# An antibody Fv against an SRPBCC family protein

An aspartate on a loop is the landmark of this site on an SRPBCC family protein from an Actinomycetes bacterium. Nearby runs a strand that mixes hydrophobic residues with glutamates. Every structure and outcome here is computed, and none is measured in a laboratory.

Target: MTRVQRRRVVNASQAQVWETAGDLRRLSRWWPRVVRVESIDASGFTEVLRTDRGRNLRADHVLEEVDPGRLWRARQTLDDGPFASIFALSVKWVALEPAADGSTAVTVGIERRLRGRARLGGLLLRRAVRRQVSEALDALVASLATDR

Starting Fv: VH: QVQLTESGPGLVAPSQSLSITCTVSGFSLDEPGDHWVRQPPGKGLEWLVVIYEGGSAIYNSALKSRLSISKDNSKSQVFLKMNSLQTDDTAMYYCARERGRNYWGQGTTLTVSS VL: DIELTQSPATLSVTPGDSVSLSCRASQSEGDNFHWYQQKSHESPRLLIKYLSSRASGIPSRFSGSGSGTDFTLSINSVETEDFGMYFCQQASPFQVTFGGGTKLEIK

Here is the predicted structure of the unmutated complex.
């Protein structure tokens, strides 16, 4: 089980942050490797991911929590896809809280658990998840600075 | 296999409140939101609300002032309340889970009549 | 808020006919359109998800298409079991809306 989250206070209102962080169509602007998001509805969405080798993969998600302006959490559907042999669990979330002087605390998180023989890569998973969370949060914060 | 069962009062007088329960049985690896939908006799479907596993909810904006929803995860139950009932609230009330887990209950009839 | 307008309200056909049911959205929302069937005295059943993908167990005579604000459910060679109500649905993370429905009935 690897669960990592990072928190950053940004000088933007919660509504301003949510315009990007809460719009799943904009996930490709700041979440690593996401080329686009398709099939968005009240119950889930599909990410199109580009691997290091230039291949596109589809990752289906179920929304487990949506609190507009504040939070979303999604669990990746692992049934019989390429990720099912690697992960027993894959969850990610974005949460916003008010902070001092009209600023916003932004949390980005990922939780993953490896399956079967893939569990031997636990230390590598932890490092990769830490990198992904940090990259996503940095890119989100950078996107907010550019919009201003 | 997930099953959904609605239960409610059946007949309610105008200006009173509705309370209906959705009982969820079975196991699912995914945690999708639970939706409520109603259907007046001979008419179409109207979405009311979704409540998510964590307790947040999104309401139909036209009905939001009269609706509230809560859940008890330890009992696998979802509770829908609607205030200030009128005769045009007469309908079949369904709970449902959608997207690749398309499960609907059989519905429960509410009649609002003097 | 998004409005969905289905037409026609009623469609009378003979078994074996091919038909198309229309749904028009008040604004474009991408591929988050779904189609449901409801037979008499039954709960709704998902037919088509995301414009054109058949739900599990749905016969190939059902197909969906559309773009922009205009969407169509097609039934090739209607069978007697297909009579009933058909609803389109738009389902975003913040709003779920159904169309008014089309009744498919025997001529």
């Amino acid at each position: 089980m690897t669960r990592v989250q990072r928190r950053r206070v940004v000088n933007a209102s919660q509504a301003q942050v949510w315009e990007t962080a809460g719009d799943l169509r904009r996930l490709s602007r700041w979440w690593p490797r996401v080329v686009r998001v398709e099939s968005i509805d009240a119950s889930g969405f599909t990410e199109v991911l580009r691997t290091d080798r230039g291949r596109n993969l589809r990752a289906d998600h179920v929304l487990e929590e949506v609190d507009p302006g504040r939070l979303w959490r999604a669990r990746q559907t692992l049934d019989d896809g390429p990720f099912a042999s690697i992960f027993a669990l894959s969850v990610k979330w974005v949460a916003l809280e008010p902070a001092a002087d009209g600023s916003t605390a932004v949390t980005v998180g990922i939780e993953r658990r490896l399956r079967g023989r893939a569990r031997l890569g636990g230390l590598l998973l932890r490092r990769a998840v830490r990198r992904q969370v940090s990259e996503a949060l940095d890119a989100l914060v950078a996107s907010l600075a550019t919009d201003r | 296999q997930v099953q959904l069962t609605e239960s409610g009062p059946g007949l309610v007088a105008p200006s009173q409140s509705l309370s209906i329960t959705c009982t969820v049985s079975g196991f699912s690896l995914d945690e999708p939101g639970d939706h409520w939908v109603r259907q007046p006799p001979g008419k179409g479907l109207e979405w009311l609300v979704v409540i998510y596993e964590g307790g947040s909810a999104i309401y139909n904006s036209a009905l939001k002032s009269r609706l509230s929803i809560s859940k008890d995860n330890s009992k696998s139950q979802v509770f829908l309340k609607m205030n200030s009932l009128q005769t045009d609230d007469t309908a079949m009330y369904y709970c449902a889970r959608e997207r690749g887990r398309n499960y609907w209950g059989q519905g429960t009839t509410l009649t609002v009549s003097s | 808020d998004i409005e969905l307008t289905q037409s026609p309200a009623t469609l009378s056909v003979t078994p074996g006919d091919s038909v198309s049911l229309s749904c028009r959205a008040s604004q474009s929302e991408g591929d988050n359109f779904h189609w449901y069937q409801q037979k008499s005295h039954e709960s709704p059943r998902l037919l088509i998800k995301y414009l054109s993908s058949r739900a599990s167990g749905i016969p190939s005579r059902f197909s969906g298409s559309g773009s922009g604000t205009d969407f169509t459910l097609s039934i090739n060679s209607v069978e007697t079991e297909d009579f009933g109500m058909y609803f389109c649905q738009q389902a975003s993370p913040f709003q779920v809306t159904f169309g008014g429905g089309t009744k498919l009935e025997i001529k």

Binder residues carry H: for the heavy chain or L: for the light, and target residues have no prefix. Numbering is sequential along each chain.

At the start, the loop aspartate, D41, forms a salt bridge with H:R99 and a hydrogen bond with L:Y50. CDR-H2 lies along E64, E65 and V66, while CDR-L3 reaches W18. Each design is built on, and compared with, the best so far, called the working design.

## Design 1: H:E31G/H:G54E

H:E31G/H:G54E is expected to hurt, so the starting Fv remains the working design. Position H:31 only grazes the target with either residue. H:G54 hydrogen-bonds to E65 through its backbone, whereas H:E54 bonds to the E64 backbone and lays a carboxylate against E64 and E65. Charge repulsion is a plausible cause, though neither replacement is tested alone.

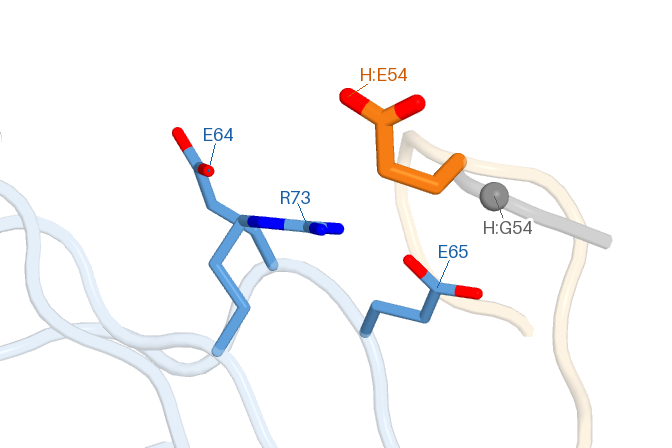
H:G54E beside E64, E65 and R73, with the old residue gray, the new one orange and target residues blue. Each close-up shows one of several predicted models, with close polar atoms joined by dashes; some don't hold up in repeat predictions, and the text doesn't count them.

## Design 2: H:I58V/L:F94Y

Together, H:I58V/L:F94Y is expected to enhance affinity, and both replacements enter the working design. The smaller valine still rests on V66 and P68. Tyrosine preserves the ring's packing against W18, V66 and P68 and also reaches G22, hydrogen-bonding to its backbone. That polar anchor may explain the gain, but the valine's share cannot be separated.

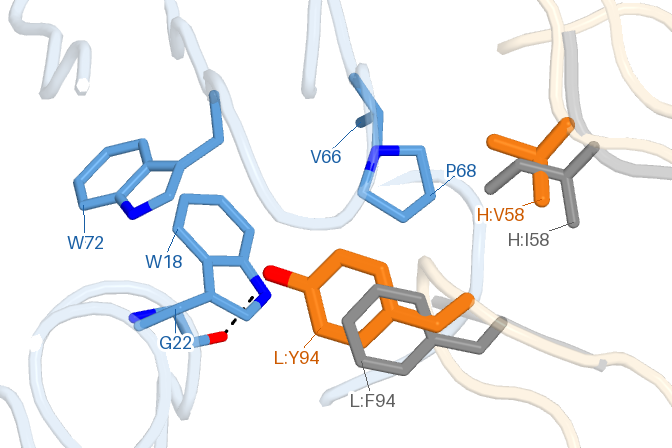
L:F94Y and H:I58V with W18, G22, V66, P68 and W72.

## Design 3: H:R99P

H:R99P is computed to be unfavorable and is dropped. In CDR-H3, the arginine pairs with D41, hydrogen-bonds to T46 and the backbones of S39 and F45, and lies across S43 to F45. Proline makes no lasting contact. New contacts between H:E98 and S43 apparently cannot make up for the long, positive side chain.

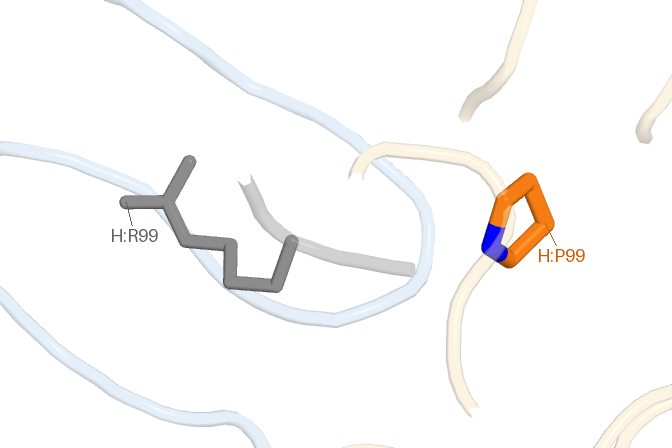
H:R99P, with the old binder overlaid on the new pose and no target residue near enough to draw.

## Design 4: H:E53S

The replacement H:E53S is expected to help and is carried forward. The glutamate forms a salt bridge with R75 but also sits near the negative E64, which serine merely brushes. Relieving that repulsion seems to be worth more than the salt bridge.

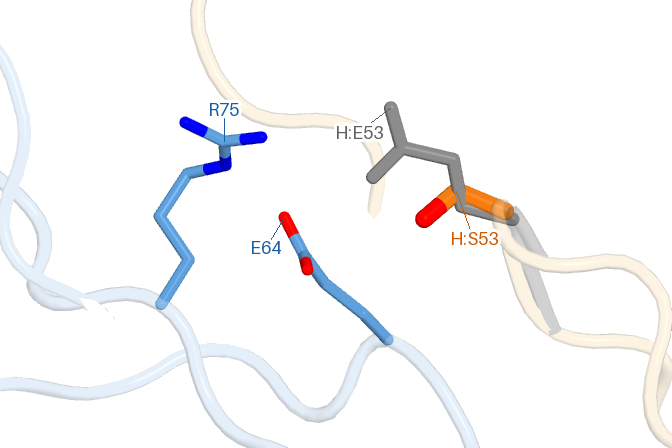
H:E53S with E64 and R75.

## Design 5: H:Y52H

H:Y52H is computed to be neutral, and tyrosine stays. Histidine gives up the hydrogen bond to the A42 backbone and the packing against A42 and E65. It still meets L63, E64 and V66, which suggests that covering this strand is the ring's main contribution.

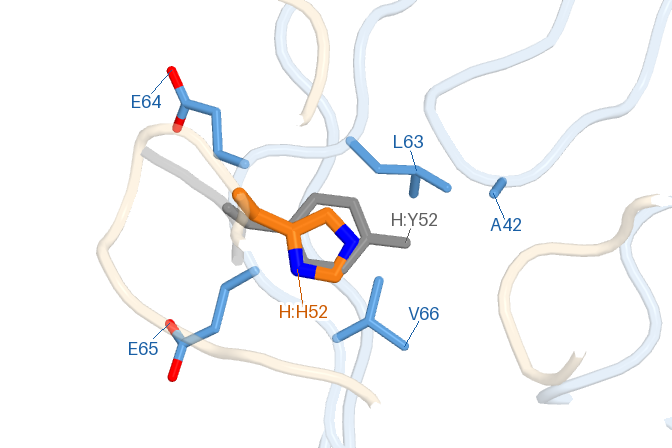
H:Y52H among A42, L63, E64, E65 and V66.

## Design 6: L:E29N

Predicted affinity holds level with L:E29N, which is not adopted. The side chain's salt bridge with R25 becomes a hydrogen bond, and the backbone bond to R25 persists. A negative charge appears dispensable at this CDR-L1 position.

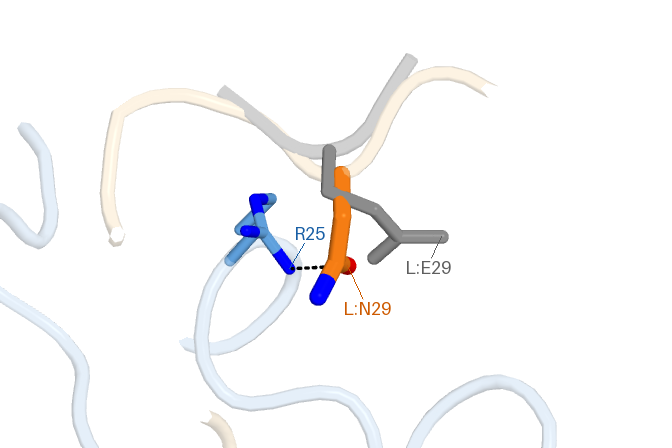
L:E29N next to R25.

## Design 7: L:S92D

L:S92D is expected neither to help nor to hurt, so serine remains. Both residues only skim the loop around D41, leaving little to gain or lose. A hydrogen bond appears between L:N32 and R25 without evident benefit.

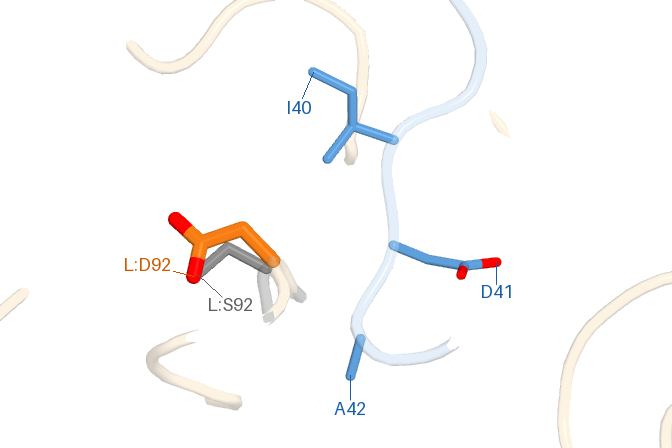
L:S92D near I40, D41 and A42.

## Design 8: H:G54R/H:R101L

The pair H:G54R/H:R101L is computed to be favorable and joins the working design. H:R54 keeps the backbone hydrogen bond that glycine now makes with E64, packs along E64, E65 and R73, and forms a salt bridge with E65. Despite the nearby positive R73, this fits the charge argument from design 1.

Neither residue at H:101 holds a steady contact, but an indirect effect is possible. Elsewhere, H:G33 and H:E98 gain hydrogen bonds to S43, while H:R99 leaves F45. The credit therefore belongs to the pair.

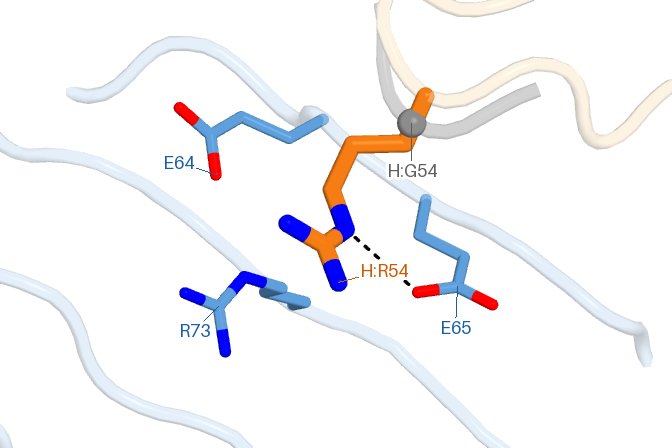
H:G54R with E64, E65 and R73.

## Design 9: H:D30E/L:E29D

No real change is expected from H:D30E/L:E29D, and neither replacement is kept. The longer H:E30 retains V62, adds a hydrogen bond to T77 and escapes the like charge of D79. L:D29 still holds R25 through its backbone. The contacts do not explain why the apparent gains bring no advantage.

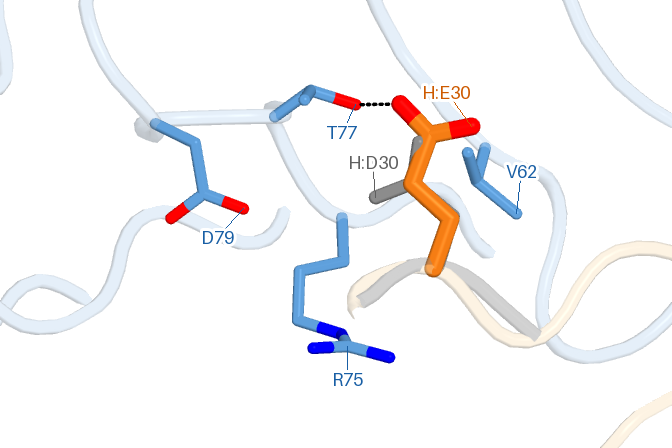
H:D30E with V62, R75, T77 and D79.

## Design 10: H:E98G/L:S92D

H:E98G/L:S92D is expected to leave affinity about the same and is set aside. H:E98 packs along D41 to S43 and hydrogen-bonds to A42 and S43, but brings its charge close to D41. Glycine offers only a backbone bond to S43, so lost contacts and relieved repulsion may cancel. L:D92 again stays at the fringe.

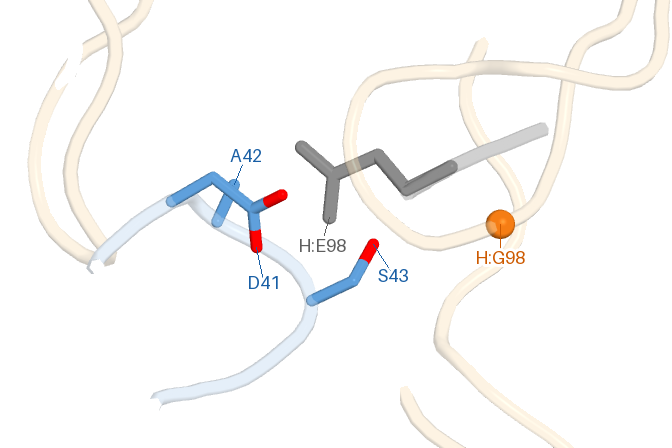
H:E98G beside D41, A42 and S43.

## Design 11: H:P32F

The computed effect of H:P32F is negligible, and proline is retained. Phenylalanine settles against G44 and V62, whereas proline only brushes S43 and V62. Meanwhile CDR-H3 loses some contact with A42 and S43, perhaps offsetting the added packing.

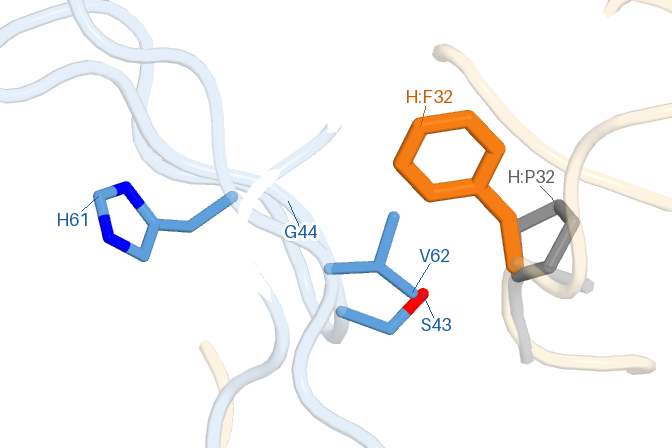
H:P32F with S43, G44, H61 and V62.

## Design 12: H:Y52F

H:Y52F is expected to make little difference, so the working design stands. Removing the hydroxyl removes the bond to the A42 backbone, but the ring still covers L63, E64 and V66 and now touches S43. As with histidine, that bond looks optional.

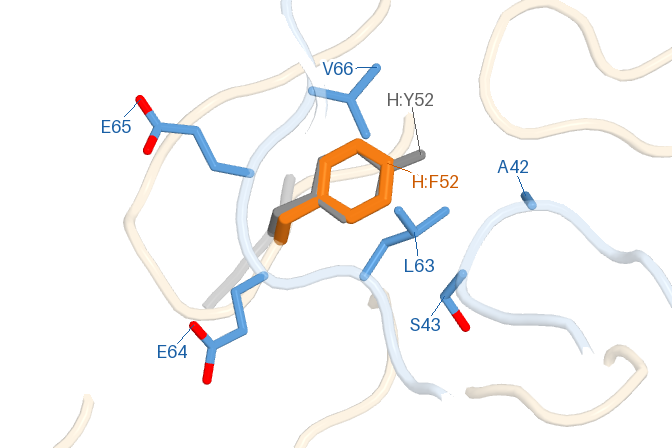
H:Y52F with A42, S43 and the strand from L63 to V66.

## Design 13: L:G30S

With L:G30S, modelled affinity is essentially unchanged, and glycine stays. Serine turns a glancing contact with R25 into a hydrogen bond, while the L:E29 backbone loses its own. R25 seems simply to exchange partners.

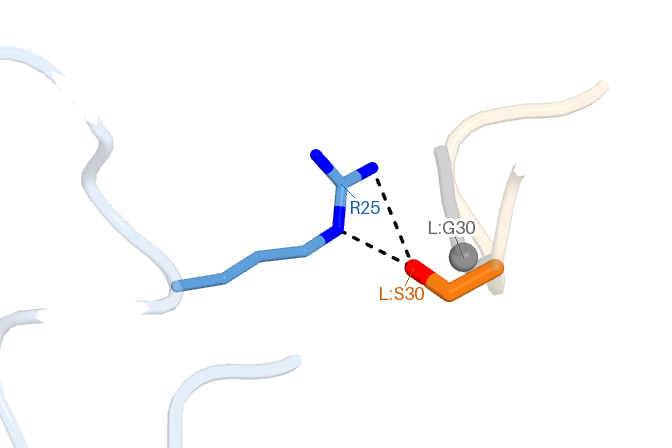
L:G30S next to R25.

## Design 14: H:E98G/L:G30D

H:E98G/L:G30D is computed to be neither favorable nor unfavorable and is not carried forward. Glycine again reduces H:98 to a backbone bond with S43. L:D30 forms a salt bridge with R25, but the L:E29 backbone bond disappears, suggesting another even trade.

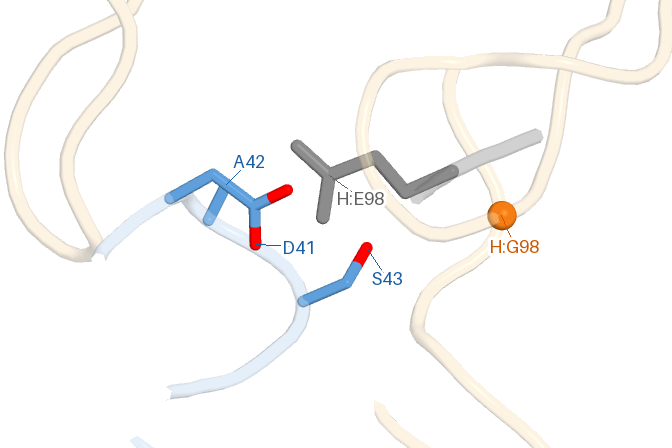
H:E98G with D41, A42 and S43.

## Design 15: L:Y50E

Little change in affinity is predicted for L:Y50E, and tyrosine remains. Its ring lies against S39 and D41 and its hydroxyl bonds to D41, whereas glutamate engages only S39. New hydrogen bonds from L:N32 and L:S92 to the loop's backbone may compensate.

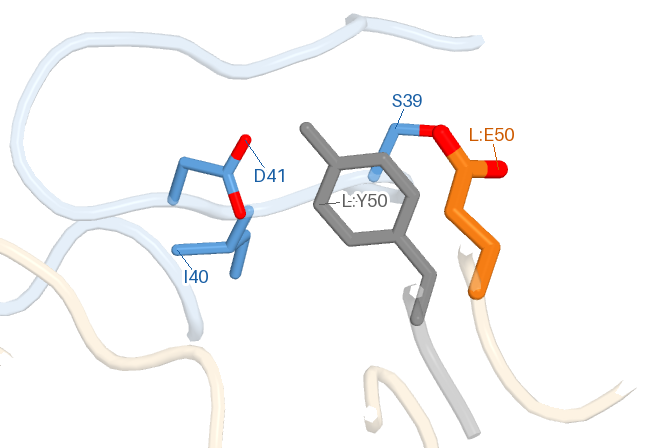
L:Y50E near S39, I40 and D41.

## Design 16: L:S92R

L:S92R is computed to be neutral and is left out. Arginine trades serine's faint contact with D41 and A42 for a place near the positive R25, and L:E29 loses its backbone bond there. With aspartate also tolerated, L:92 looks peripheral.

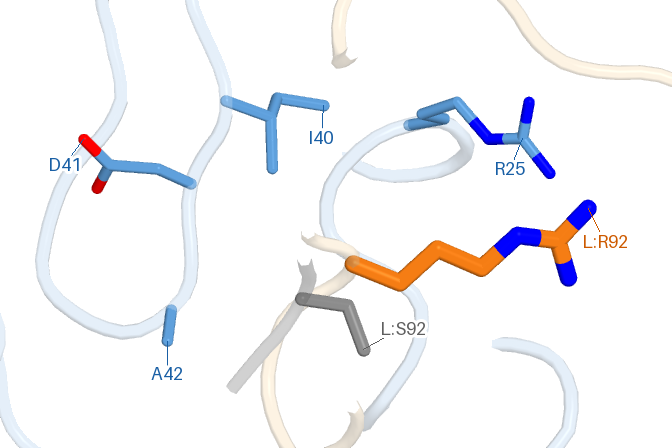
L:S92R with R25, I40, D41 and A42.

## The resulting Fv

Design 8 is the best overall. It carries H:E53S/H:G54R/H:I58V/H:R101L/L:F94Y and is computed to be far more favorable than the start, with a confidently predicted interface.

Final Fv: VH: QVQLTESGPGLVAPSQSLSITCTVSGFSLDEPGDHWVRQPPGKGLEWLVVIYSRGSAVYNSALKSRLSISKDNSKSQVFLKMNSLQTDDTAMYYCARERGLNYWGQGTTLTVSS VL: DIELTQSPATLSVTPGDSVSLSCRASQSEGDNFHWYQQKSHESPRLLIKYLSSRASGIPSRFSGSGSGTDFTLSINSVETEDFGMYFCQQASPYQVTFGGGTKLEIK

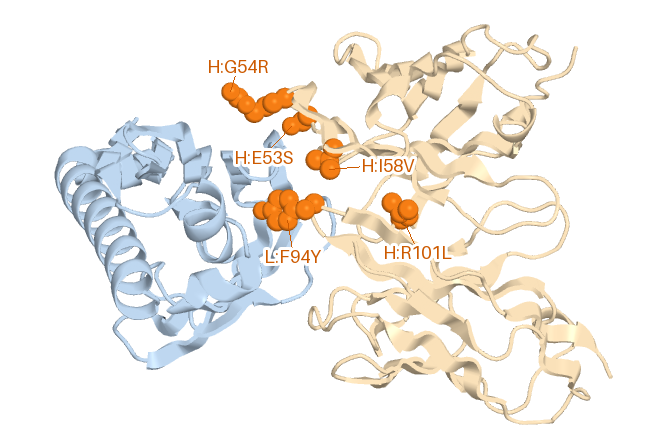
The whole final complex, with the target pale blue, the binder pale orange and side chains that differ from the start as orange spheres.

## What this target wants from a binder

At the D41 loop, the predictions favor arginine at H:99, which matches the charge and reaches the loop's backbone. Along E64 and E65, they favor a small neutral residue at H:53 and arginine at H:54, the latter seen only together with leucine at H:101.

On the hydrophobic patch of W18, V66 and P68, they favor the combination of valine at H:58 and tyrosine at L:94, whose hydroxyl reaches G22. Every ring tried at H:52 serves about equally against L63 and V66. Extra contacts at R25 or around V62 bring no predicted gain.

The choices to avoid, by these predictions, are proline in place of H:R99 and acidic side chains facing the target's glutamates, at H:53 and probably at H:54.